Target, the copper chaperone PCu(A)C from Vibrionales: MKLKALALAGLLLTPLAQANNDIMVHDAYARATPPSAVNSAVFTTLMNHSDKDRAIVSATTPAAGKVELHDVIVDGDVMKMRQVQAITIPANGKAVLKPGSLHIMLFDLKSSLKEGEQIKMTLTFANGETQTFDAPVKKVMSGMKKMNHDHH

Starting nanobody, numbered sequentially along the chain: EVQLVESGGGLVQPGGSLTLSCAASGFTFSDYFMAWYRQAPGKKRELVAGIFSDGNTKYMDSVKGRFTISRDNAKNSVYLQMNSLRAEDTAVYYCARREDPYYGRLSSRPSWGQGTLVTVSS

Folding the sequences together gives this model.
Amino acid sequence: MKLKALALAGLLLTPLAQANNDIMVHDAYARATPPSAVNSAVFTTLMNHSDKDRAIVSATTPAAGKVELHDVIVDGDVMKMRQVQAITIPANGKAVLKPGSLHIMLFDLKSSLKEGEQIKMTLTFANGETQTFDAPVKKVMSGMKKMNHDHH
Amino acid sequence: EVQLVESGGGLVQPGGSLTLSCAASGFTFSDYFMAWYRQAPGKKRELVAGIFSDGNTKYMDSVKGRFTISRDNAKNSVYLQMNSLRAEDTAVYYCARREDPYYGRLSSRPSWGQGTLVTVSS
């Protein structure tokens, strides 16, 4: 018997982790923060080009101490953010993460997020696959955006 | 000093319409989440509608499809179009400025306007 019986190391190729590129990340951004803010959020459109429902179940970023998937509900006199276990991206459909709705919540930022920076996001899907993208940091203001550029 | 000045309240019959306006000053209007709240006699003040700096909106369920919030960042103004008014919409309506809810340091209280009375009665 040969010591090279470890050629079965190919078994370690759990190729199951390879097939997560059927989700496209569109128009991703992180909200720029004032210096005193300790949290922010990431918004994006997730487009599913496959015949199977997909779901993100978690996310991480080096920019934050904790990341959660949230939705927004109205309860009496407040808008409340509520953690959700997953965000489903329907087969041949999309999930839209936007202010006032589903979003990726960033807690305990390592530093304020400044316009023009990027943060790295890693999504984990229900099947264990991961996908990484960069989210530009943006100051989300339509009228002020033009004024700020002119003030420049 | 933050100022929020509401106008447009009044008496209207059921099924009628009103437009509320709020003129804002003393802060960078486009940076803030703006909202309309209402308080009926003997009730707690409640959020009616909110609008984020990027124009995304949120409504309480009972006003969806009847009320529309909008903002004009060039005029530092926020509006509430109220259609198909019902007796239960009778309240004092308040314009409010709030910090962006995603920033996490927001223990700050809203800045409130003086309120404008809306009465829906036949």

All structures and binding effects here are computed rather than measured.

## Variant 1: position 108

Should p.Ser108Ala in the nanobody be avoided?

Prediction: Not necessarily; modelled binding is about the same. Neither serine nor alanine at this CDR3 position holds a lasting contact with the target. The starting design remains the current lead.

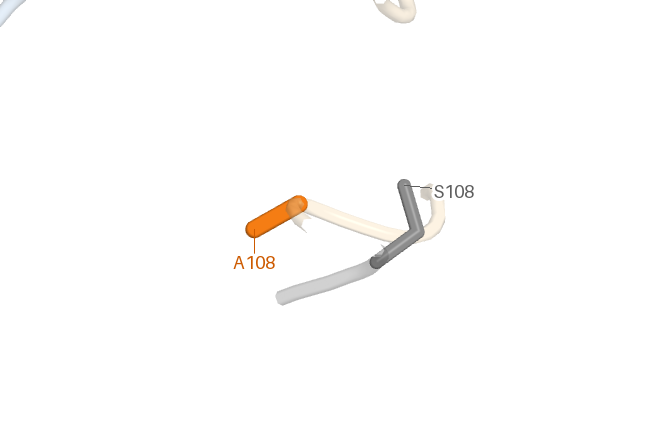
The p.Ser108Ala site, with the old side chain gray and the new one orange; target residues, blue in close-ups, are too distant to appear. Only one of the repeated predictions is pictured each time, with dashes for its possible hydrogen bonds; only those that persist from model to model count as bonds in the text.

## Variant 2: positions 53, 107 and 108

Is the variant with p.Ser53Thr, p.Ser107Arg and p.Ser108Ala a stronger binder than the current lead, or a weaker one?

Prediction: A far stronger one in the model, and all three substitutions carry forward. In CDR2, Thr53 only grazes the target, as serine did, while CDR3 residues 107 and 108 still make no stable contact. Binder Tyr102 gains packing against target Met105 but loses a backbone hydrogen bond to Ser40. These contacts do not explain so large a gain.

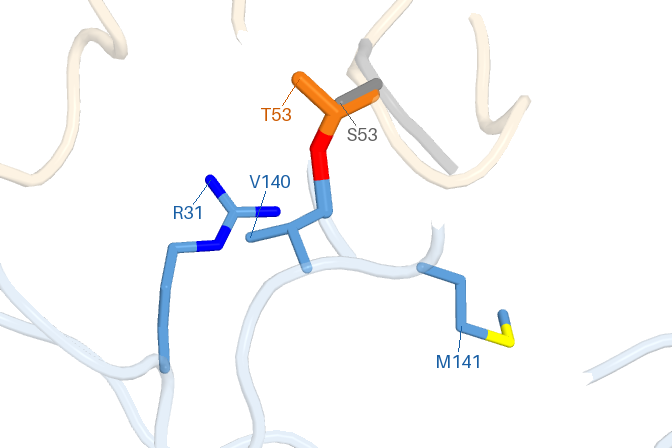
p.Ser53Thr beside target Arg31, Val140 and Met141.

## Variant 3: positions 56, 99 and 101

Would skipping the combination of p.Asn56Ser, p.Glu99Arg and p.Pro101Phe mean missing a better binder?

Prediction: No, computed binding declines sharply. Ser56 in CDR2 keeps the contact with target Pro99, and Phe101 in CDR3 adds target Val72 to proline's partners, Met79 and Met81. Binder residue 99 has no steady partner before or after, but reversing its charge may unsettle CDR3. Nearby, binder Tyr102 loses target Met105.

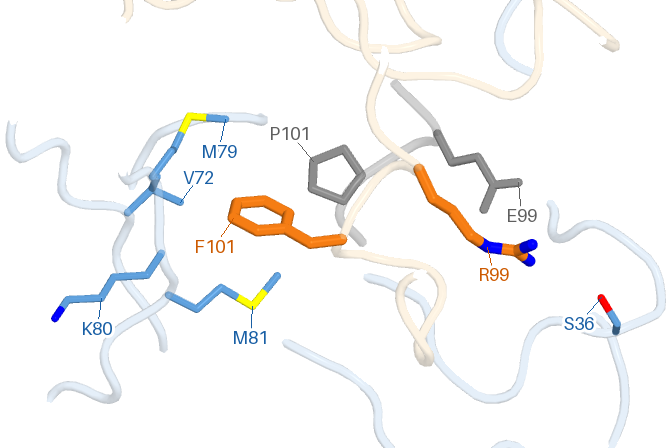
p.Pro101Phe and p.Glu99Arg with target Val72, Met79 and Met81.

## Variant 4: positions 53, 54 and 102

If p.Thr53Ile, p.Asp54Phe and p.Tyr102Lys were the only differences from the current lead, would binding remain the same?

Prediction: No, it is expected to fall steeply. The variant cannot be placed reliably, so its contacts are unknown. In the lead, Tyr102 nestles among target Ala41, Phe43, Met81, Pro99, His103 and Met105, a largely nonpolar pocket that probably suits lysine poorly. The CDR2 substitutions may also contribute.

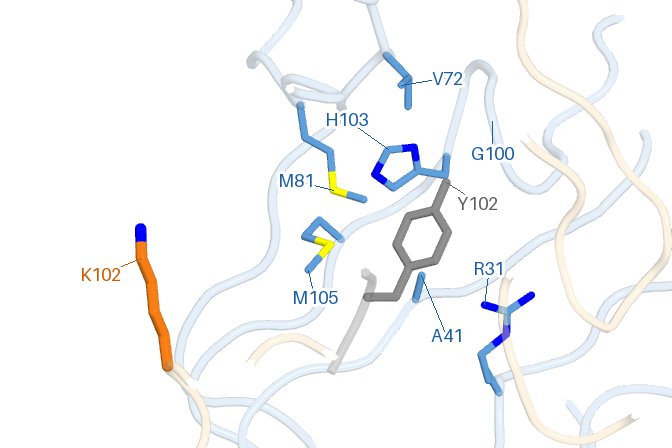
p.Tyr102Lys laid onto the earlier pose, near target Ala41, Met81, His103 and Met105.

## Variant 5: positions 56, 98 and 101

Does the variant with p.Asn56Ser, p.Arg98Leu and p.Pro101Phe lose affinity?

Prediction: No, it gains predicted affinity and becomes the current lead. In CDR3, Arg98 only brushed target Asp77, whereas Leu98 rests against Met79. Phe101 again covers target Val72, Met79 and Met81, a natural patch for nonpolar side chains, and Ser56 keeps target Pro99. Variant 3 shares two of these substitutions, so the difference lies in adding Leu98, keeping Glu99, or both.

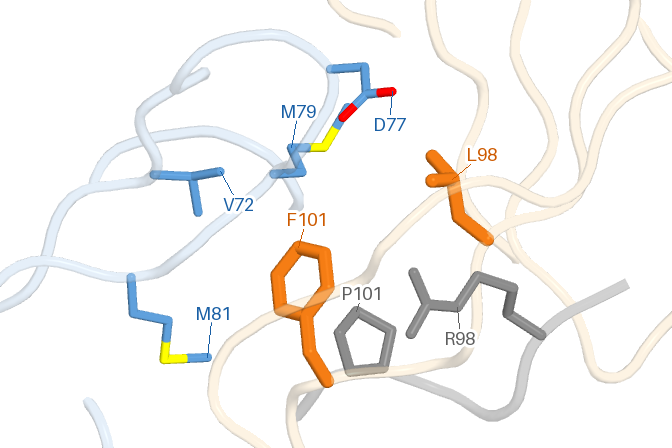
p.Pro101Phe and p.Arg98Leu with target Val72, Asp77, Met79 and Met81.

## Variant 6: positions 33, 102 and 109

Should the combination of p.Phe33Tyr, p.Tyr102Trp and p.Arg109Trp be avoided?

Prediction: Yes, modelled binding drops heavily, and the nanobody docks differently. Trp102 lies along target residues Arg31 to Pro34, perhaps too bulky for tyrosine's pocket. Trp109 gives up arginine's salt bridge to target Asp77, while CDR1 residue 33 stays peripheral.

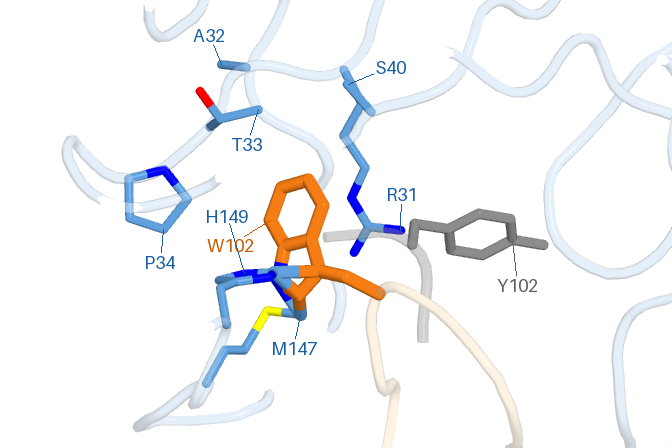
p.Tyr102Trp with target Arg31, Ala32, Thr33 and Pro34.

## Variant 7: positions 52, 54 and 109

Do p.Phe52Ile, p.Asp54Val and p.Arg109Trp make a stronger binder or a weaker one?

Prediction: A much weaker one in the model, with a shifted pose. The smaller Ile52 keeps target Pro99 and Gly100 but no longer reaches Met79. Val54 cannot make aspartate's hydrogen bond to target Tyr29, and Trp109 again forfeits the salt bridge to target Asp77. Any of these losses could matter.

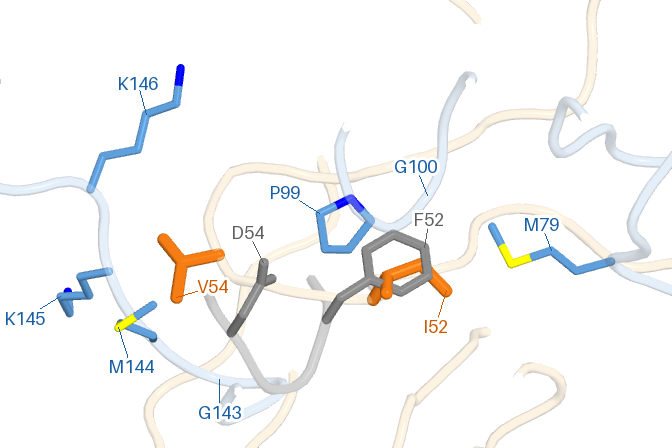
p.Phe52Ile and p.Asp54Val with target Met79, Pro99, Gly100 and Gly143.

## Variant 8: position 103

Would dropping p.Tyr103Trp from the panel mean missing a better binder?

Prediction: No, computed binding declines. Tryptophan keeps most of this CDR3 tyrosine's contacts, including backbone hydrogen bonds with target Val38 and Asn39, but loses packing against Ala32. The larger ring may strain the wider fit, since binder Thr53 loses its hydrogen bond to target Arg31, and binder Arg109 its salt bridge.

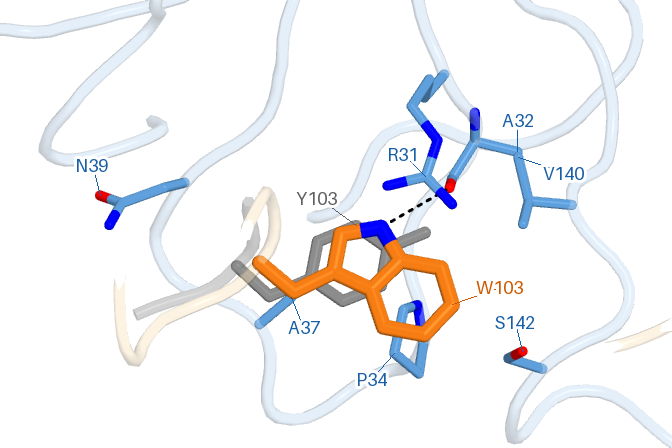
p.Tyr103Trp among target Arg31, Ala32, Pro34, Ala37 and Asn39.

## Variant 9: position 108

If p.Ala108Ile were the only difference, would binding remain the same?

Prediction: No, it is expected to decrease. The backbone hydrogen bond to target Met79 survives, but binder Leu106 and Pro110 lose their packing against target Met81 and Asp77, respectively. A bulky, branched side chain may distort this stretch of CDR3.

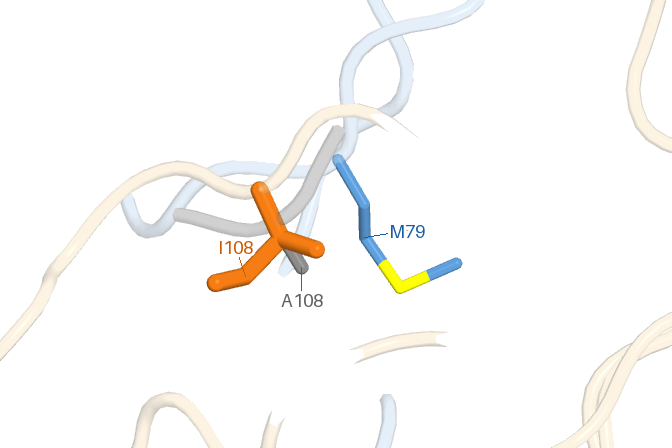
p.Ala108Ile beside target Met79.

## Variant 10: positions 51, 54 and 100

Does the variant with p.Ile51Leu, p.Asp54Glu and p.Asp100Asn lose affinity?

Prediction: Yes, modelled affinity is lower. Neutral Asn100 cannot keep aspartate's salt bridge to target Arg31, and the longer Glu54 loses the hydrogen bond to target Tyr29. Leu51 now meets target Gly143 and Glu54 pairs its backbone with target Met141, apparently without making up the difference.

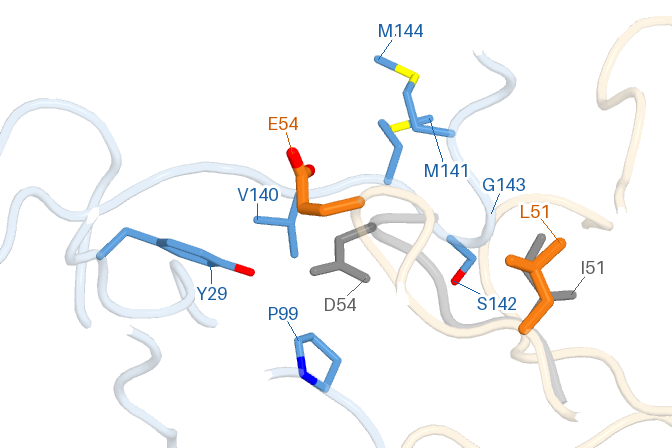
p.Asp54Glu and p.Ile51Leu with target Tyr29, Val140, Met141 and Gly143.

## Variant 11: positions 33, 56 and 108

Should the combination of p.Phe33Leu, p.Ser56Val and p.Ala108Pro be avoided?

Prediction: Yes, computed binding drops sharply. Proline lacks a backbone amide hydrogen, which probably explains why residue 108 loses its hydrogen bond to target Met79. Val56 also sits more loosely against target Pro99 than serine did, although Leu33 gains contact with target Met79.

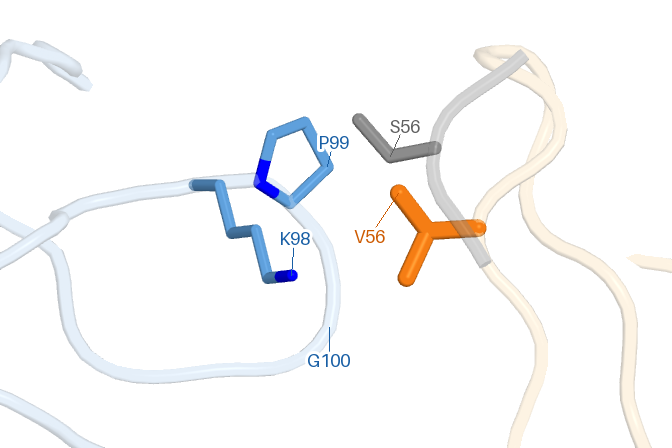
p.Ser56Val near target Lys98, Pro99 and Gly100.

## Variant 12: positions 30, 51 and 102

Which better describes the variant with p.Ser30Tyr, p.Ile51Gln and p.Tyr102Met: stronger than the current lead, or weaker?

Prediction: Far weaker in the model. Of tyrosine's partners, Met102 keeps only target Phe43 and His103, and it has no hydroxyl to bond to the Gly100 backbone. A flexible chain seems a poor replacement for the ring. Binder residues 30 and 51 also lose their faint contacts.

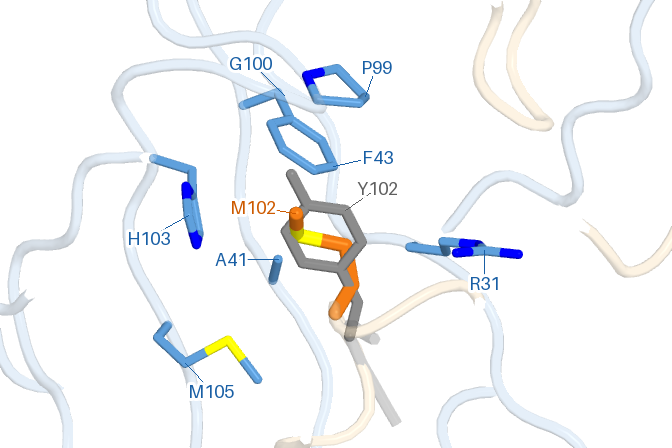
p.Tyr102Met with target Ala41, Phe43, Gly100 and His103.

## Variant 13: positions 30, 103 and 110

Would leaving out the variant with p.Ser30Arg, p.Tyr103Arg and p.Pro110Met mean missing a better binder?

Prediction: No, predicted binding falls steeply. The pose changes, and none of the new residues holds on to the target. Tyr103 had lain against target Arg31 and the following loop, where another arginine may be repelled. Pro110's packing against target Asp77 is gone too.

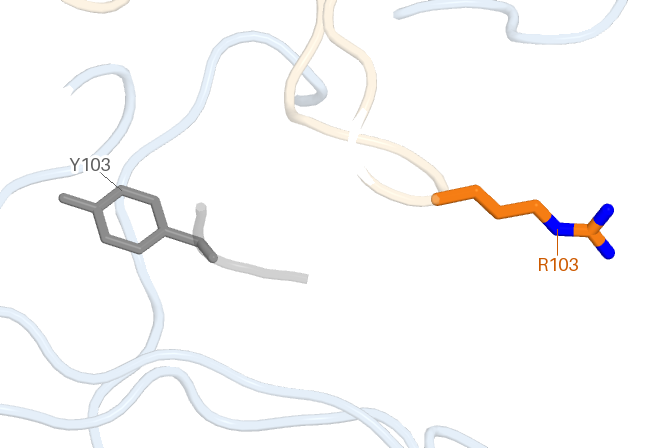
p.Tyr103Arg with the old binder laid onto the new pose and no target residue close enough to draw.

## Variant 14: position 53

With p.Thr53Lys as the only difference, would binding remain the same?

Prediction: No, it is expected to increase, and this becomes the current lead. Lys53 keeps threonine's backbone pairing with target Ser142 and adds another hydrogen bond there. It loses the bond to target Arg31, which binder Tyr103 now picks up. These gains may outweigh the cost of placing lysine near that positively charged arginine.

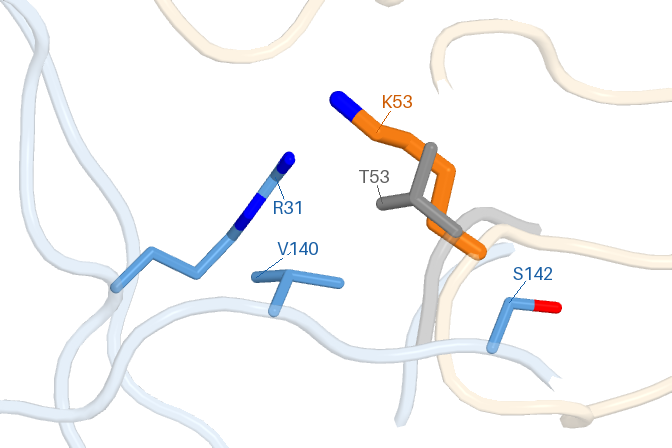
p.Thr53Lys with target Arg31, Val140 and Ser142.

## Variant 15: positions 53, 54 and 57

Does the variant with p.Lys53Asn, p.Asp54Phe and p.Thr57Asp lose affinity?

Prediction: Yes, the computed loss is large. Asn53 and Phe54 lie against the target loop around Ser142, but hydrogen bonds from binder positions 53, 54 and 57 to target Ser142, Tyr29 and Lys98, respectively, disappear. Packing seems unable to replace this polar network in CDR2.

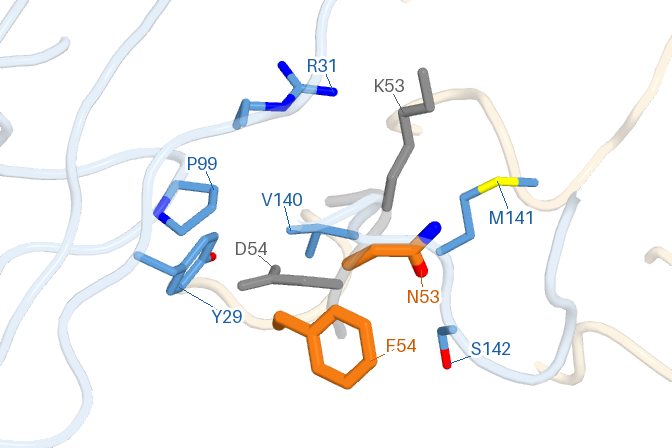
p.Asp54Phe and p.Lys53Asn with target Tyr29, Val140, Met141 and Ser142.

## Variant 16: position 33

Should p.Phe33Thr be avoided?

Prediction: Yes, modelled binding drops heavily. Phe33 only skims target Arg31 and Thr33 has no lasting partner, so direct contacts explain little. The ring may instead brace neighbouring binder loops, as Asp54 loses its hydrogen bond to target Tyr29.

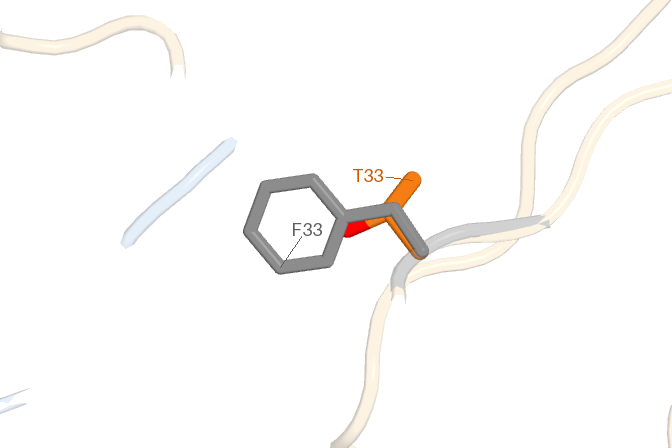
p.Phe33Thr with the old binder laid onto the new pose and no target residue within drawing range.

## Variant 17: positions 55, 101 and 107

Do p.Gly55Ser, p.Phe101Ile and p.Arg107Phe give a stronger binder or a weaker one?

Prediction: A much weaker one in the model. Ile101 loses the ring's contact with target Met79, Phe107 keeps arginine's packing against target Val78 and Lys80, and Ser55 gains a hydrogen bond to target Gly143. Such modest changes leave the size of the drop unexplained.

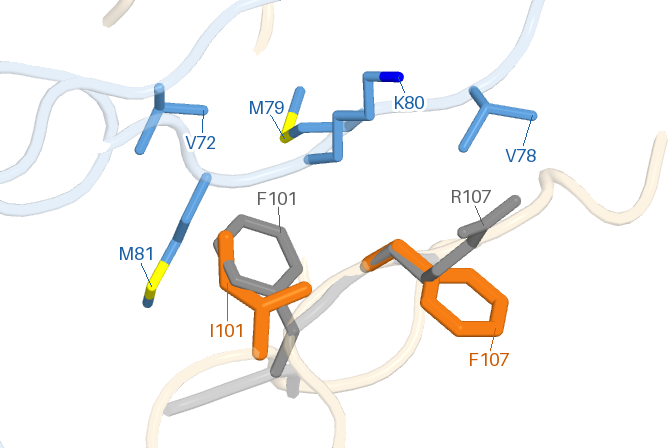
p.Phe101Ile and p.Arg107Phe with target Val72, Val78, Met79, Lys80 and Met81.

## Variant 18: positions 56, 101 and 104

Would passing over the combination of p.Ser56Trp, p.Phe101Glu and p.Gly104Ile mean missing a better binder?

Prediction: No, computed binding declines sharply, and no reliable pose emerges. Judging from the lead, Glu101 would bring a charge to the target's nonpolar Val72, Met79 and Met81. Trp56 and Ile104 might also crowd target Pro99 and Asn39.

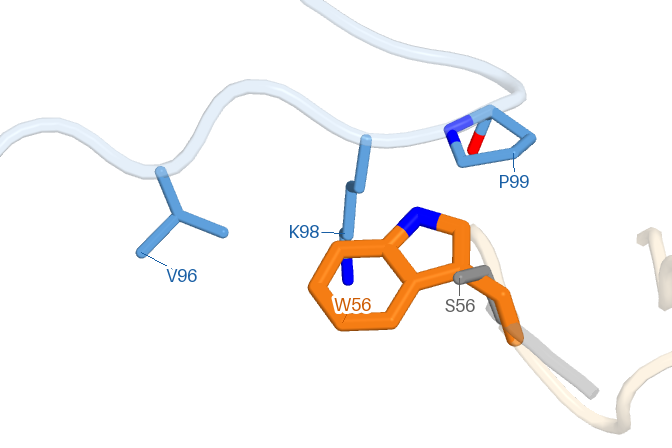
p.Ser56Trp laid onto the earlier pose, near target Val96, Lys98 and Pro99.

## What this target wants

The best design is variant 14, predicted to bind far better than the start. It carries p.Ser53Lys, p.Asn56Ser, p.Arg98Leu, p.Pro101Phe, p.Ser107Arg and p.Ser108Ala.

Its sequence: EVQLVESGGGLVQPGGSLTLSCAASGFTFSDYFMAWYRQAPGKKRELVAGIFKDGSTKYMDSVKGRFTISRDNAKNSVYLQMNSLRAEDTAVYYCARLEDFYYGRLRARPSWGQGTLVTVSS

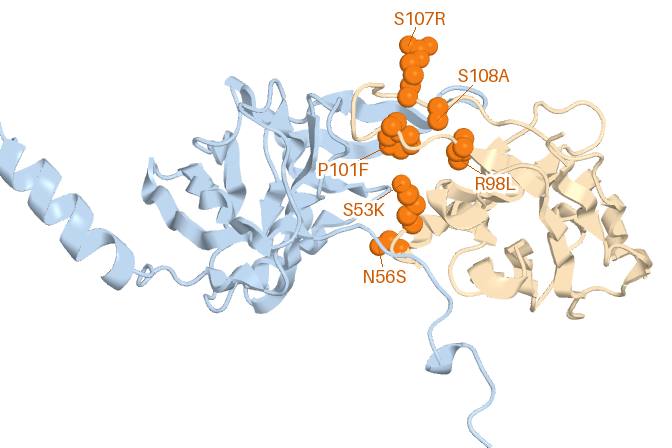
The final complex, with the target pale blue, the binder pale orange and side chains that differ from the start as orange spheres.

The predictions favor a CDR3 built around aromatic rings: Tyr102 in the pocket by target Phe43 and His103, Tyr103 along the loop after target Arg31, and Phe101 joining nonpolar Leu98 around target Met79. Binder Asp100 and Arg109 supply opposite charges for target Arg31 and Asp77, and a small residue at 108 suits the backbone pairing with target Met79.

In CDR2, they favor Phe52 for packing, Lys53 beside target Ser142, Asp54 bonded to target Tyr29, and a compact residue at 56. Phe33 in CDR1 is worth keeping despite its slight contact.

They disfavor tryptophan at binder position 103, isoleucine at 108 and threonine at 33, each tested alone. Variants that replace Tyr102 or Asp54, or remove either salt-bridging side chain, also fare worse in the model, though those substitutions always come with others.